Editing a minibinder against the pollen allergen Aln g 1

The starting design is a 64-residue minibinder with two helices. The first lies against a largely hydrophobic site lined by the strands and helices of the target, the major pollen allergen Aln g 1. The second runs alongside, mostly meeting the target's C-terminal helix.

Target sequence: MGTKKISQHLETMVSPSRLFKILITESQEVLPKFKNLIKSVEIVQGHEIAAGCVVKTTFPDGAPFKFMTHRIDAIDNENYMCNYTLIDGDVLGEKVEKVCYEIKLEASANGGCKIKLDIEYHSKGDAEITNKETEMGTEQALRLYKAYEEYIIAHPSIFT

Starting design: GPSAEEVLALIFRYARMLQTMYLAGRLKGEEMLERVEKAEKEFKEIVKELFEEVEEEEKKKKKK

The two are predicted to dock like this:
Amino acid sequence: MGTKKISQHLETMVSPSRLFKILITESQEVLPKFKNLIKSVEIVQGHEIAAGCVVKTTFPDGAPFKFMTHRIDAIDNENYMCNYTLIDGDVLGEKVEKVCYEIKLEASANGGCKIKLDIEYHSKGDAEITNKETEMGTEQALRLYKAYEEYIIAHPSIFT
Amino acid sequence: GPSAEEVLALIFRYARMLQTMYLAGRLKGEEMLERVEKAEKEFKEIVKELFEEVEEEEKKKKKK
């Protein structure tokens, strides 16, 4: 019954229009390119990435999780905004009912993109997510992004 | 193969999955740290291989 909210701000050298495509509107074509980590991404309701569509991601045998299902709640291609919800998947366990995301992308002065990600965890029953848990989970998620950004900054030619 | 910027889609999705698993109680703190370290190494290796491919193509162009 509880709700826990997390906000994250990130920055990248990728333009907002390109980033929106790879994260949102074309992710079903992008993610399966990593065949050792993603088995398939399928639109299981609807015909394209649009409000109301449902997308199922499956993972290879042996992965720590089997699948995730997201619903696109709203999408604004002009302003690079998207609301989407993790509605099903073994990653939710018994504590979490769903996870609601809002992503907003803005151009930065250097031609890249500023990312604002707002996350809402909806707990099942009396389950609680503590502030300490949210701080740890957020820190570790950010760590993965920071490691990638440090490597890219050291090798800027990769985006030209 | 995938571009380096397309690796961001993978990182973004994987980070959210690990974050959710931890907050949902599917991972304990020690296990969360181990999985993040493993993912970090995997993503760095993927990006490193992409850089090497770009550098090889640039060397071929300069030799012509």
């Amino acid at each position: 019954m509880g709700t826990k909210k997390i906000s994250q701000h990130l920055e990248t050298m990728v333009s907002p229009s390109r980033l929106f495509k790879i994260l949102i509107t074309e992710s079903q074509e992008v993610l399966p390119k990593f065949k050792n980590l993603i088995k398939s991404v399928e639109i299981v309701q609807g015909h394209e990435i649009a409000a109301g569509c449902v997308v199922k991601t499956t993972f290879p045998d042996g992965a720590p999780f089997k699948f995730m299902t997201h619903r696109i709640d709203a999408i604004d291609n002009e302003n690079y905004m998207c609301n989407y919800t993790l509605i099903d998947g073994d990653v939710l366990g018994e504590k979490v009912e769903k996870v609601c995301y809002e992503i907003k992308l803005e151009a930065s002065a250097n031609g890249g993109c500023k990312i604002k990600l707002d996350i809402e965890y909806h707990s099942k029953g009396d389950a609680e997510i503590t502030n300490k848990e949210t701080e740890m989970g957020t820190e570790q998620a950010l760590r993965l992004y920071k490691a990638y950004e440090e490597y890219i900054i050291a090798h800027p030619s990769i985006f030209t | 193969g995938p571009s380096a910027e397309e690796v961001l889609a993978l990182i973004f999705r994987y980070a959210r999955m690990l974050q959710t698993m931890y907050l949902a109680g599917r991972l304990k703190g020690e296990e969360m740290l181990e999985r993040v370290e493993k993912a970090e190494k995997e993503f760095k290796e993927i990006v490193k291989e992409l850089f090497e491919e770009v550098e090889e193509e640039e060397k071929k162009k300069k030799k012509k």

Every structure and binding outcome here is computed, not measured. Each step edits the current lead, at first the starting design. Edited residues are the binder's, and the residues they touch are the target's.

Step 1. Is E6D/R16M/V36E good or bad for binding? In the first helix, E6 forms salt bridges with R18 and K33, and R16 hydrogen-bonds to Q8. In the second, V36 touches R143 and L144.

Result: Very bad, the prediction says. D6 loses K33, M16 loses Q8, and E36 only grazes Q140. Any of these losses could contribute.

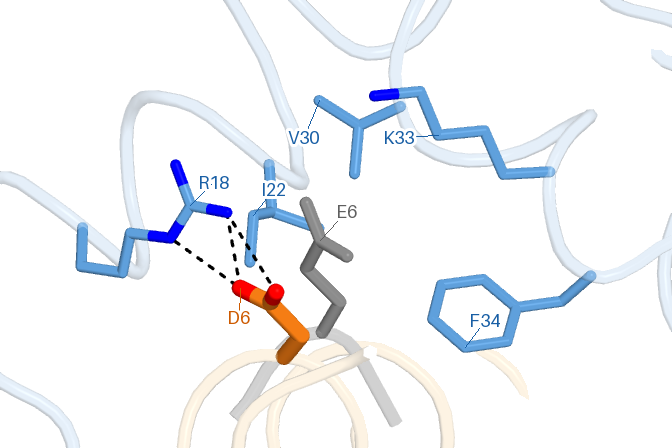
E6D near target R18, V30 and K33, with the old side chain gray, the new one orange and target residues blue. These views use one predicted model apiece and draw its polar contacts as dashes; only those that persist from model to model count as bonds in the text.

Step 2. How does F12I/L23V compare with the current lead? F12 sits against target L10, L23 and I115. Binder L23 touches Y121, I129 and T134.

Result: It probably matches the lead, which stays. I12 keeps only target L23, while V23 keeps those neighbors. Smaller hydrophobic side chains seem tolerable in this pairing.

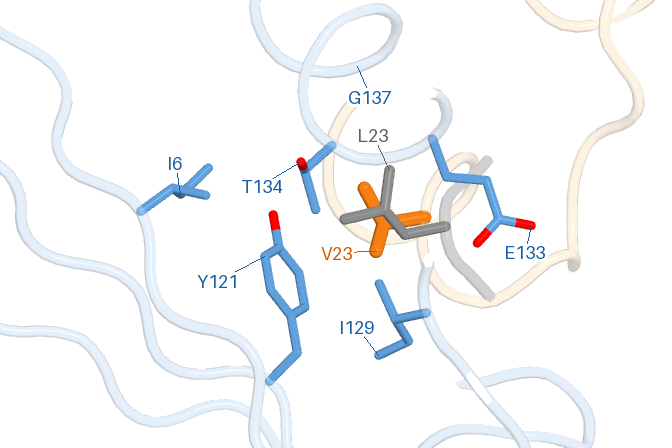
L23V near target Y121, I129 and T134.

Step 3. Does Q19T/Y22N strengthen or weaken the complex? Q19 hydrogen-bonds to Y121 and T138, and Y22 covers E133, M136 and G137.

Result: It is predicted to weaken it greatly. T19 has just a backbone hydrogen bond to Y121, and N22 touches only G137. Both are probably too short to fill the space.

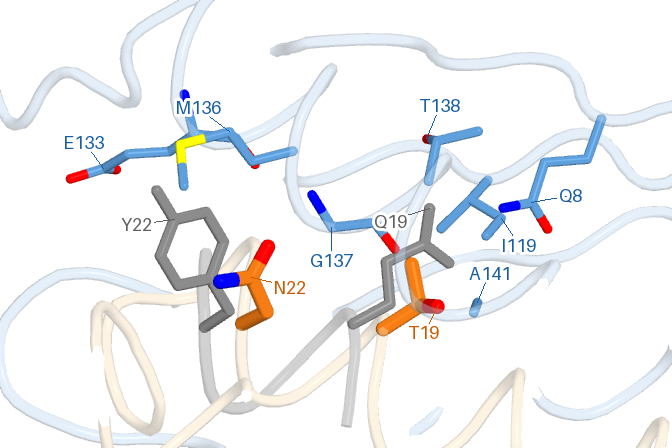
Q19T/Y22N near target E133, M136, G137 and T138.

Step 4. Is L10V/F12L/F43L worse at binding than the current lead? Binder L10 touches F34, L37 and I38, F12 reaches target L10, L23 and I115, and F43 meets L144.

Result: Yes, far worse in the model. V10 trades L37 and I38 for L31, L12 keeps only target L23, and L43 leaves L144. Shrinking all three likely loosens the hydrophobic packing.

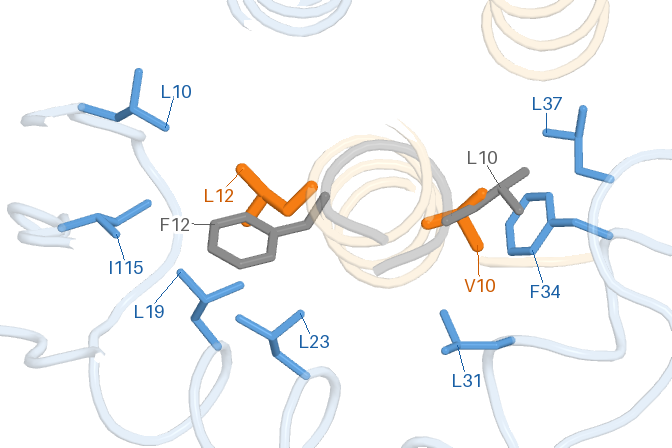
F12L/L10V near target L23, F34, L37 and I115.

Step 5. Is E6Q/E42D good or bad for binding? E6 pairs with R18 and K33, while E42, in the second helix, only brushes L37.

Result: Bad, as predicted. Q6 touches I22 and L31 but, being neutral, cannot form salt bridges. D42 remains peripheral, so the lost charge is the likelier cause.

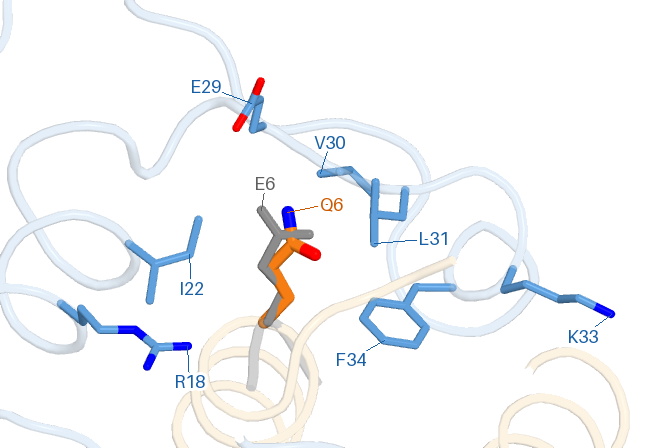
E6Q near target R18, I22, L31 and K33.

Step 6. How does A15I/I46T compare with the current lead? A15, midway along the first helix, touches only A141. I46, in the second, rests against F34.

Result: It probably outperforms the lead, and both edits carry forward. The binder shifts, with I15 reaching A141, L144, Y145 and Y148, and T46 hydrogen-bonding to N36. Isoleucine plausibly fills hydrophobic space that alanine leaves empty, though neither edit is tested alone.

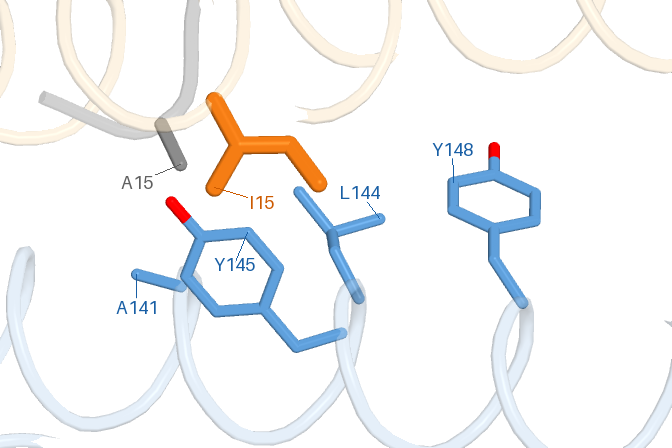
A15I near target A141, L144, Y145 and Y148.

Step 7. Does R16A/F51Y/E55D strengthen or weaken the complex? R16 now hydrogen-bonds to Y84. Late in the second helix, F51 touches Y148, Y151 and F159, and E55 hydrogen-bonds to Y151.

Result: It weakens the modelled complex sharply. The binder moves, A16 touches Y101, Y51 turns to H155 and I158, and D55 has no lasting contact. Losing the hold on the target's aromatic patch may be responsible.

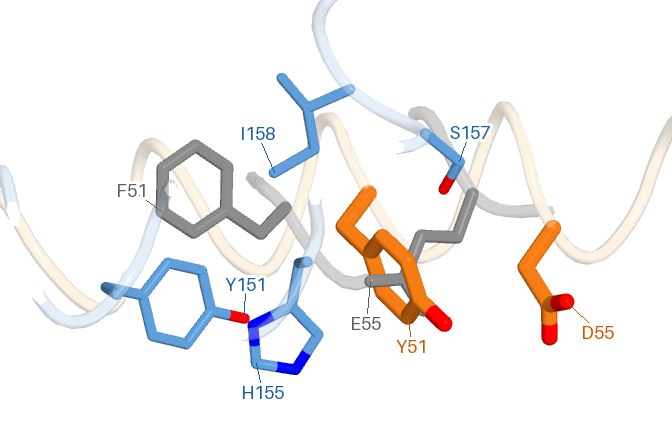
F51Y/E55D near target Y151, H155 and I158, with the old binder laid onto the new pose.

Step 8. Is R16E/V36F worse at binding than the current lead? R16 meets Y84 and L117, and V36 now sits against the loop residue P64.

Result: Yes, it is predicted to be much worse. E16 keeps the hydrogen bond to Y84, while F36 loses P64 and hardly reaches F65. The bulky ring may fit poorly, but the charge reversal clouds the cause.

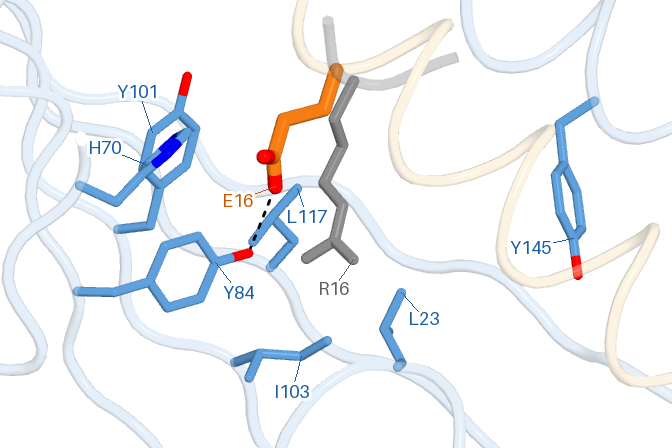
R16E near target Y84, Y101 and L117.

Step 9. Is R16Y/M21K good or bad for binding? R16 bonds to Y84, and M21 nestles among F59, F65 and M68.

Result: Very bad for predicted binding. The pose changes, and Y16 meets Q8, L117 and A141. K21 bonds to the P64 backbone but leaves F59 and M68. A charged tip probably suits this greasy patch poorly.

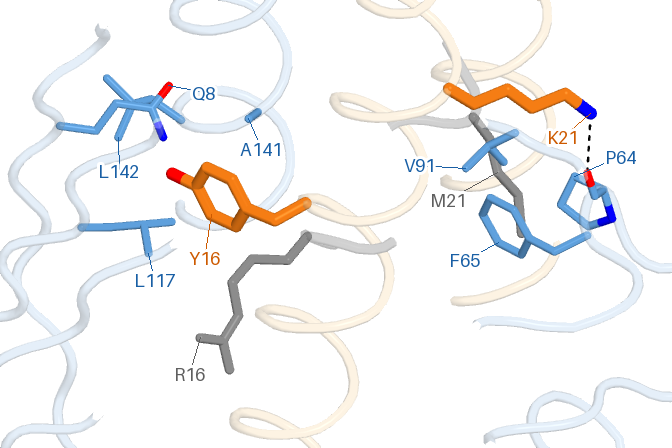
R16Y/M21K near target Q8, P64, F65 and L117.

Step 10. How does A4I/K28L compare with the current lead? At opposite ends of the first helix, A4 touches I158 and F159, and K28 touches F65.

Result: The two are probably level, so the lead stays. Both new side chains keep the same partners, suggesting that extra hydrophobicity finds little more to cover.

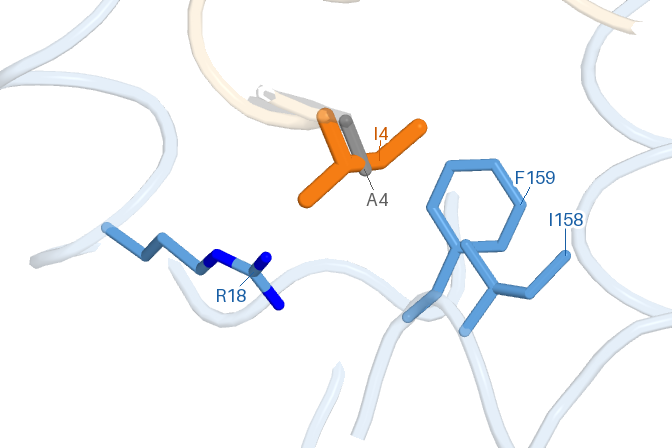
A4I near target R18, I158 and F159.

Step 11. Does Y14R/Q19S strengthen or weaken the complex? Y14 lies against L37 and I38. Q19 touches G137 and A141 and hydrogen-bonds to T138.

Result: It is expected to weaken it. R14 finds no stable partner, and S19 switches to Y121 and T134. The new hydrogen bond to Y121 apparently cannot repay the lost contacts.

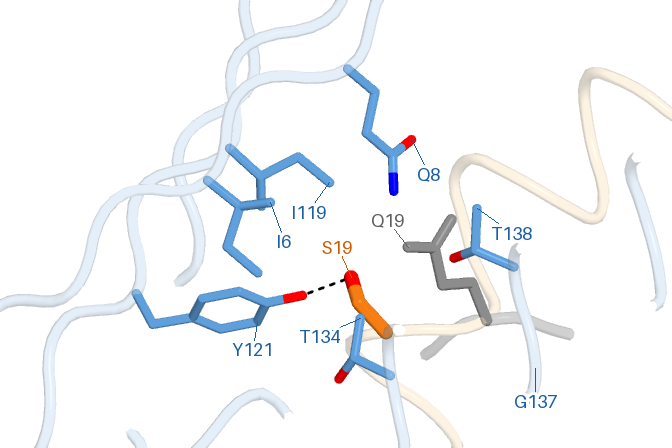
Q19S near target Y121, T134, G137 and T138.

Step 12. Is E42Y/F51N worse at binding than the current lead? E42 skims L37, while F51 sits among Y148, Y151 and F159.

Result: Yes, computed binding is far worse. The binder shifts, and although Y42 gains F34, N36 and L37, N51 touches only I158. As in step 7, leaving the aromatic patch is a likely cost.

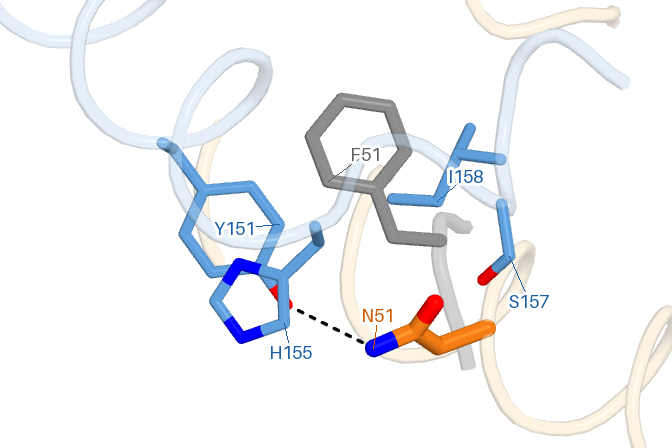
F51N near target Y151, H155 and I158, with the old binder laid onto the new pose.

Step 13. Is L23I/L27M good or bad for binding? Late in the first helix, binder L23 touches Y121, I129 and E133, and L27 touches K95 and E133.

Result: Very bad in the prediction. I23 keeps Y121 and I129, but M27 loses steady contact. That loss may matter, though the contacts do not fully explain so large a drop.

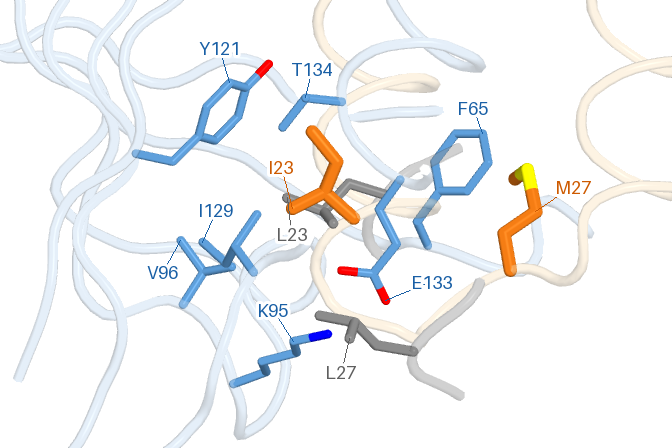
L23I/L27M near target K95, Y121, I129 and E133.

Step 14. How does F12I/R16A/K28M compare with the current lead? F12 contacts target L10, L19, L23, I115 and Y145. R16 bonds to Y84, and K28 touches F65.

Result: It probably outperforms the lead, and all three edits carry forward. I12 keeps the leucines, A16 touches Y101, both backbones hydrogen-bond to Y145, and M28 stays on F65. Less bulk and charge may help the helix settle. Yet F12I and R16A appear earlier in combinations that bring no gain, so no single edit earns the credit.

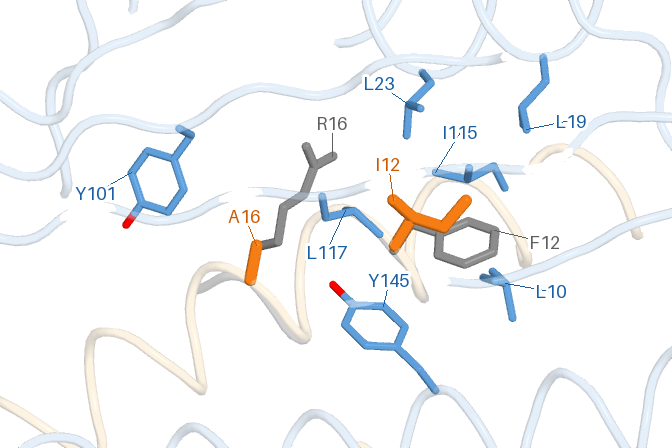
F12I/R16A near target L10, L19, L23, Y101 and Y145.

Step 15. Does L10T/L23K/K44L strengthen or weaken the complex? Binder L10 meets F34 and L37, binder L23 meets Y121, I129 and E133, and K44 touches L144.

Result: It weakens it, according to the model. T10 loses L37, K23 adds a hydrogen bond to T134, and L44 stays on L144. Polar groups beside hydrophobic partners at 10 and 23 may be the cost.

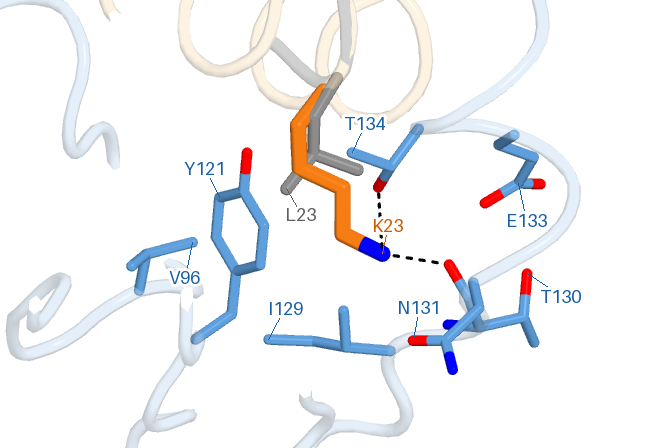
L23K near target Y121, I129 and T134.

Step 16. Is L10I/A16E worse at binding than the current lead? Binder L10 touches F34 and L37, and A16 touches Y101.

Result: No, they are predicted to be comparable, and the lead stays. I10 adds I38, and E16 hydrogen-bonds to Y84, perhaps offsetting the cost of burying a charge. Glutamate is tolerable here, which makes V36F more suspect in step 8.

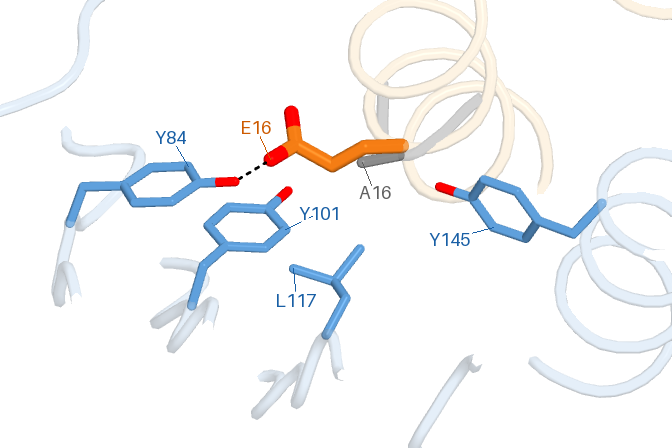
A16E near target Y84, Y101, L117 and Y145.

Step 17. Is R13W/L50Y/E55D good or bad for binding? R13 hydrogen-bonds to the backbone of target L23. L50 touches F34, and E55 bonds to Y151.

Result: Bad for modelled binding. W13 lies against L31, I38, T57 and F59 but loses the backbone bond. Y50 keeps F34, and D55 switches to S157. Added aromatic contact seemingly cannot replace the original hydrogen bonds.

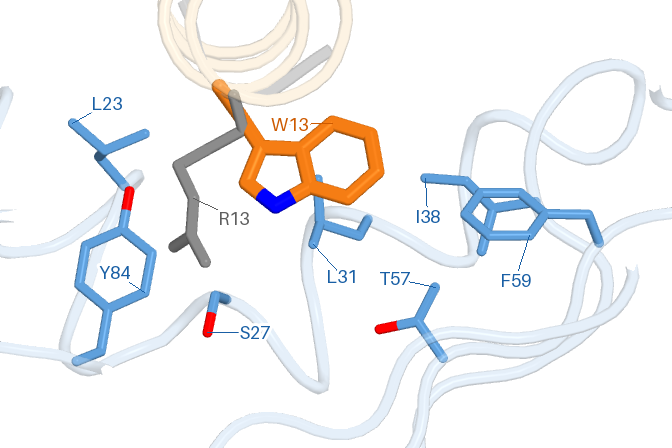
R13W near target L23, L31, I38, T57 and F59.

The best design is the lead from step 14, carrying F12I/A15I/R16A/K28M/I46T. It is predicted to bind far better than the start, with a confidently modelled interface.

Final design: GPSAEEVLALIIRYIAMLQTMYLAGRLMGEEMLERVEKAEKEFKETVKELFEEVEEEEKKKKKK

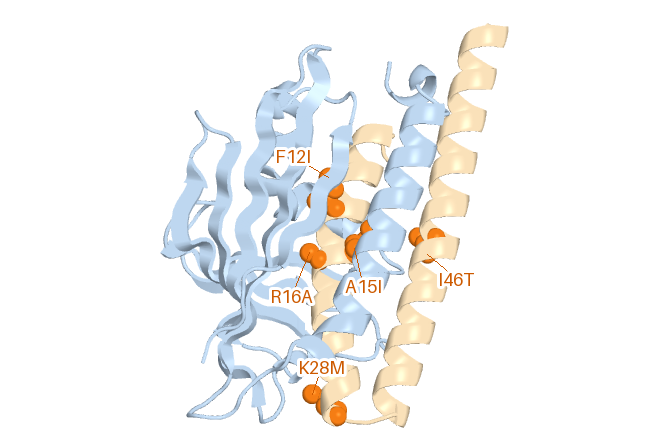
The final complex, with the target pale blue, the binder pale orange and side chains that differ from the start as orange spheres.

What does this target want? Because edits come in groups, each preference is an inference. The predictions favor a largely hydrophobic first helix: leucine or isoleucine at binder position 10, isoleucine at 12 and 15, tyrosine at 14 and 22, methionine at 21, and leucine at 23 and 27. Position 16 accepts alanine or glutamate in the later designs. On the second helix, they favor phenylalanine at 51 against the target's C-terminal aromatic patch.

They also favor polar side chains long enough to reach their partners: E6 toward target K33, R13 toward the target L23 backbone, Q19 beside target T138, and E55 toward target Y151. They argue against removing the charge at 6, shortening 19, 22 or 55, placing charges at 14, 21 or 23, and putting a bulky ring or an acid at 36.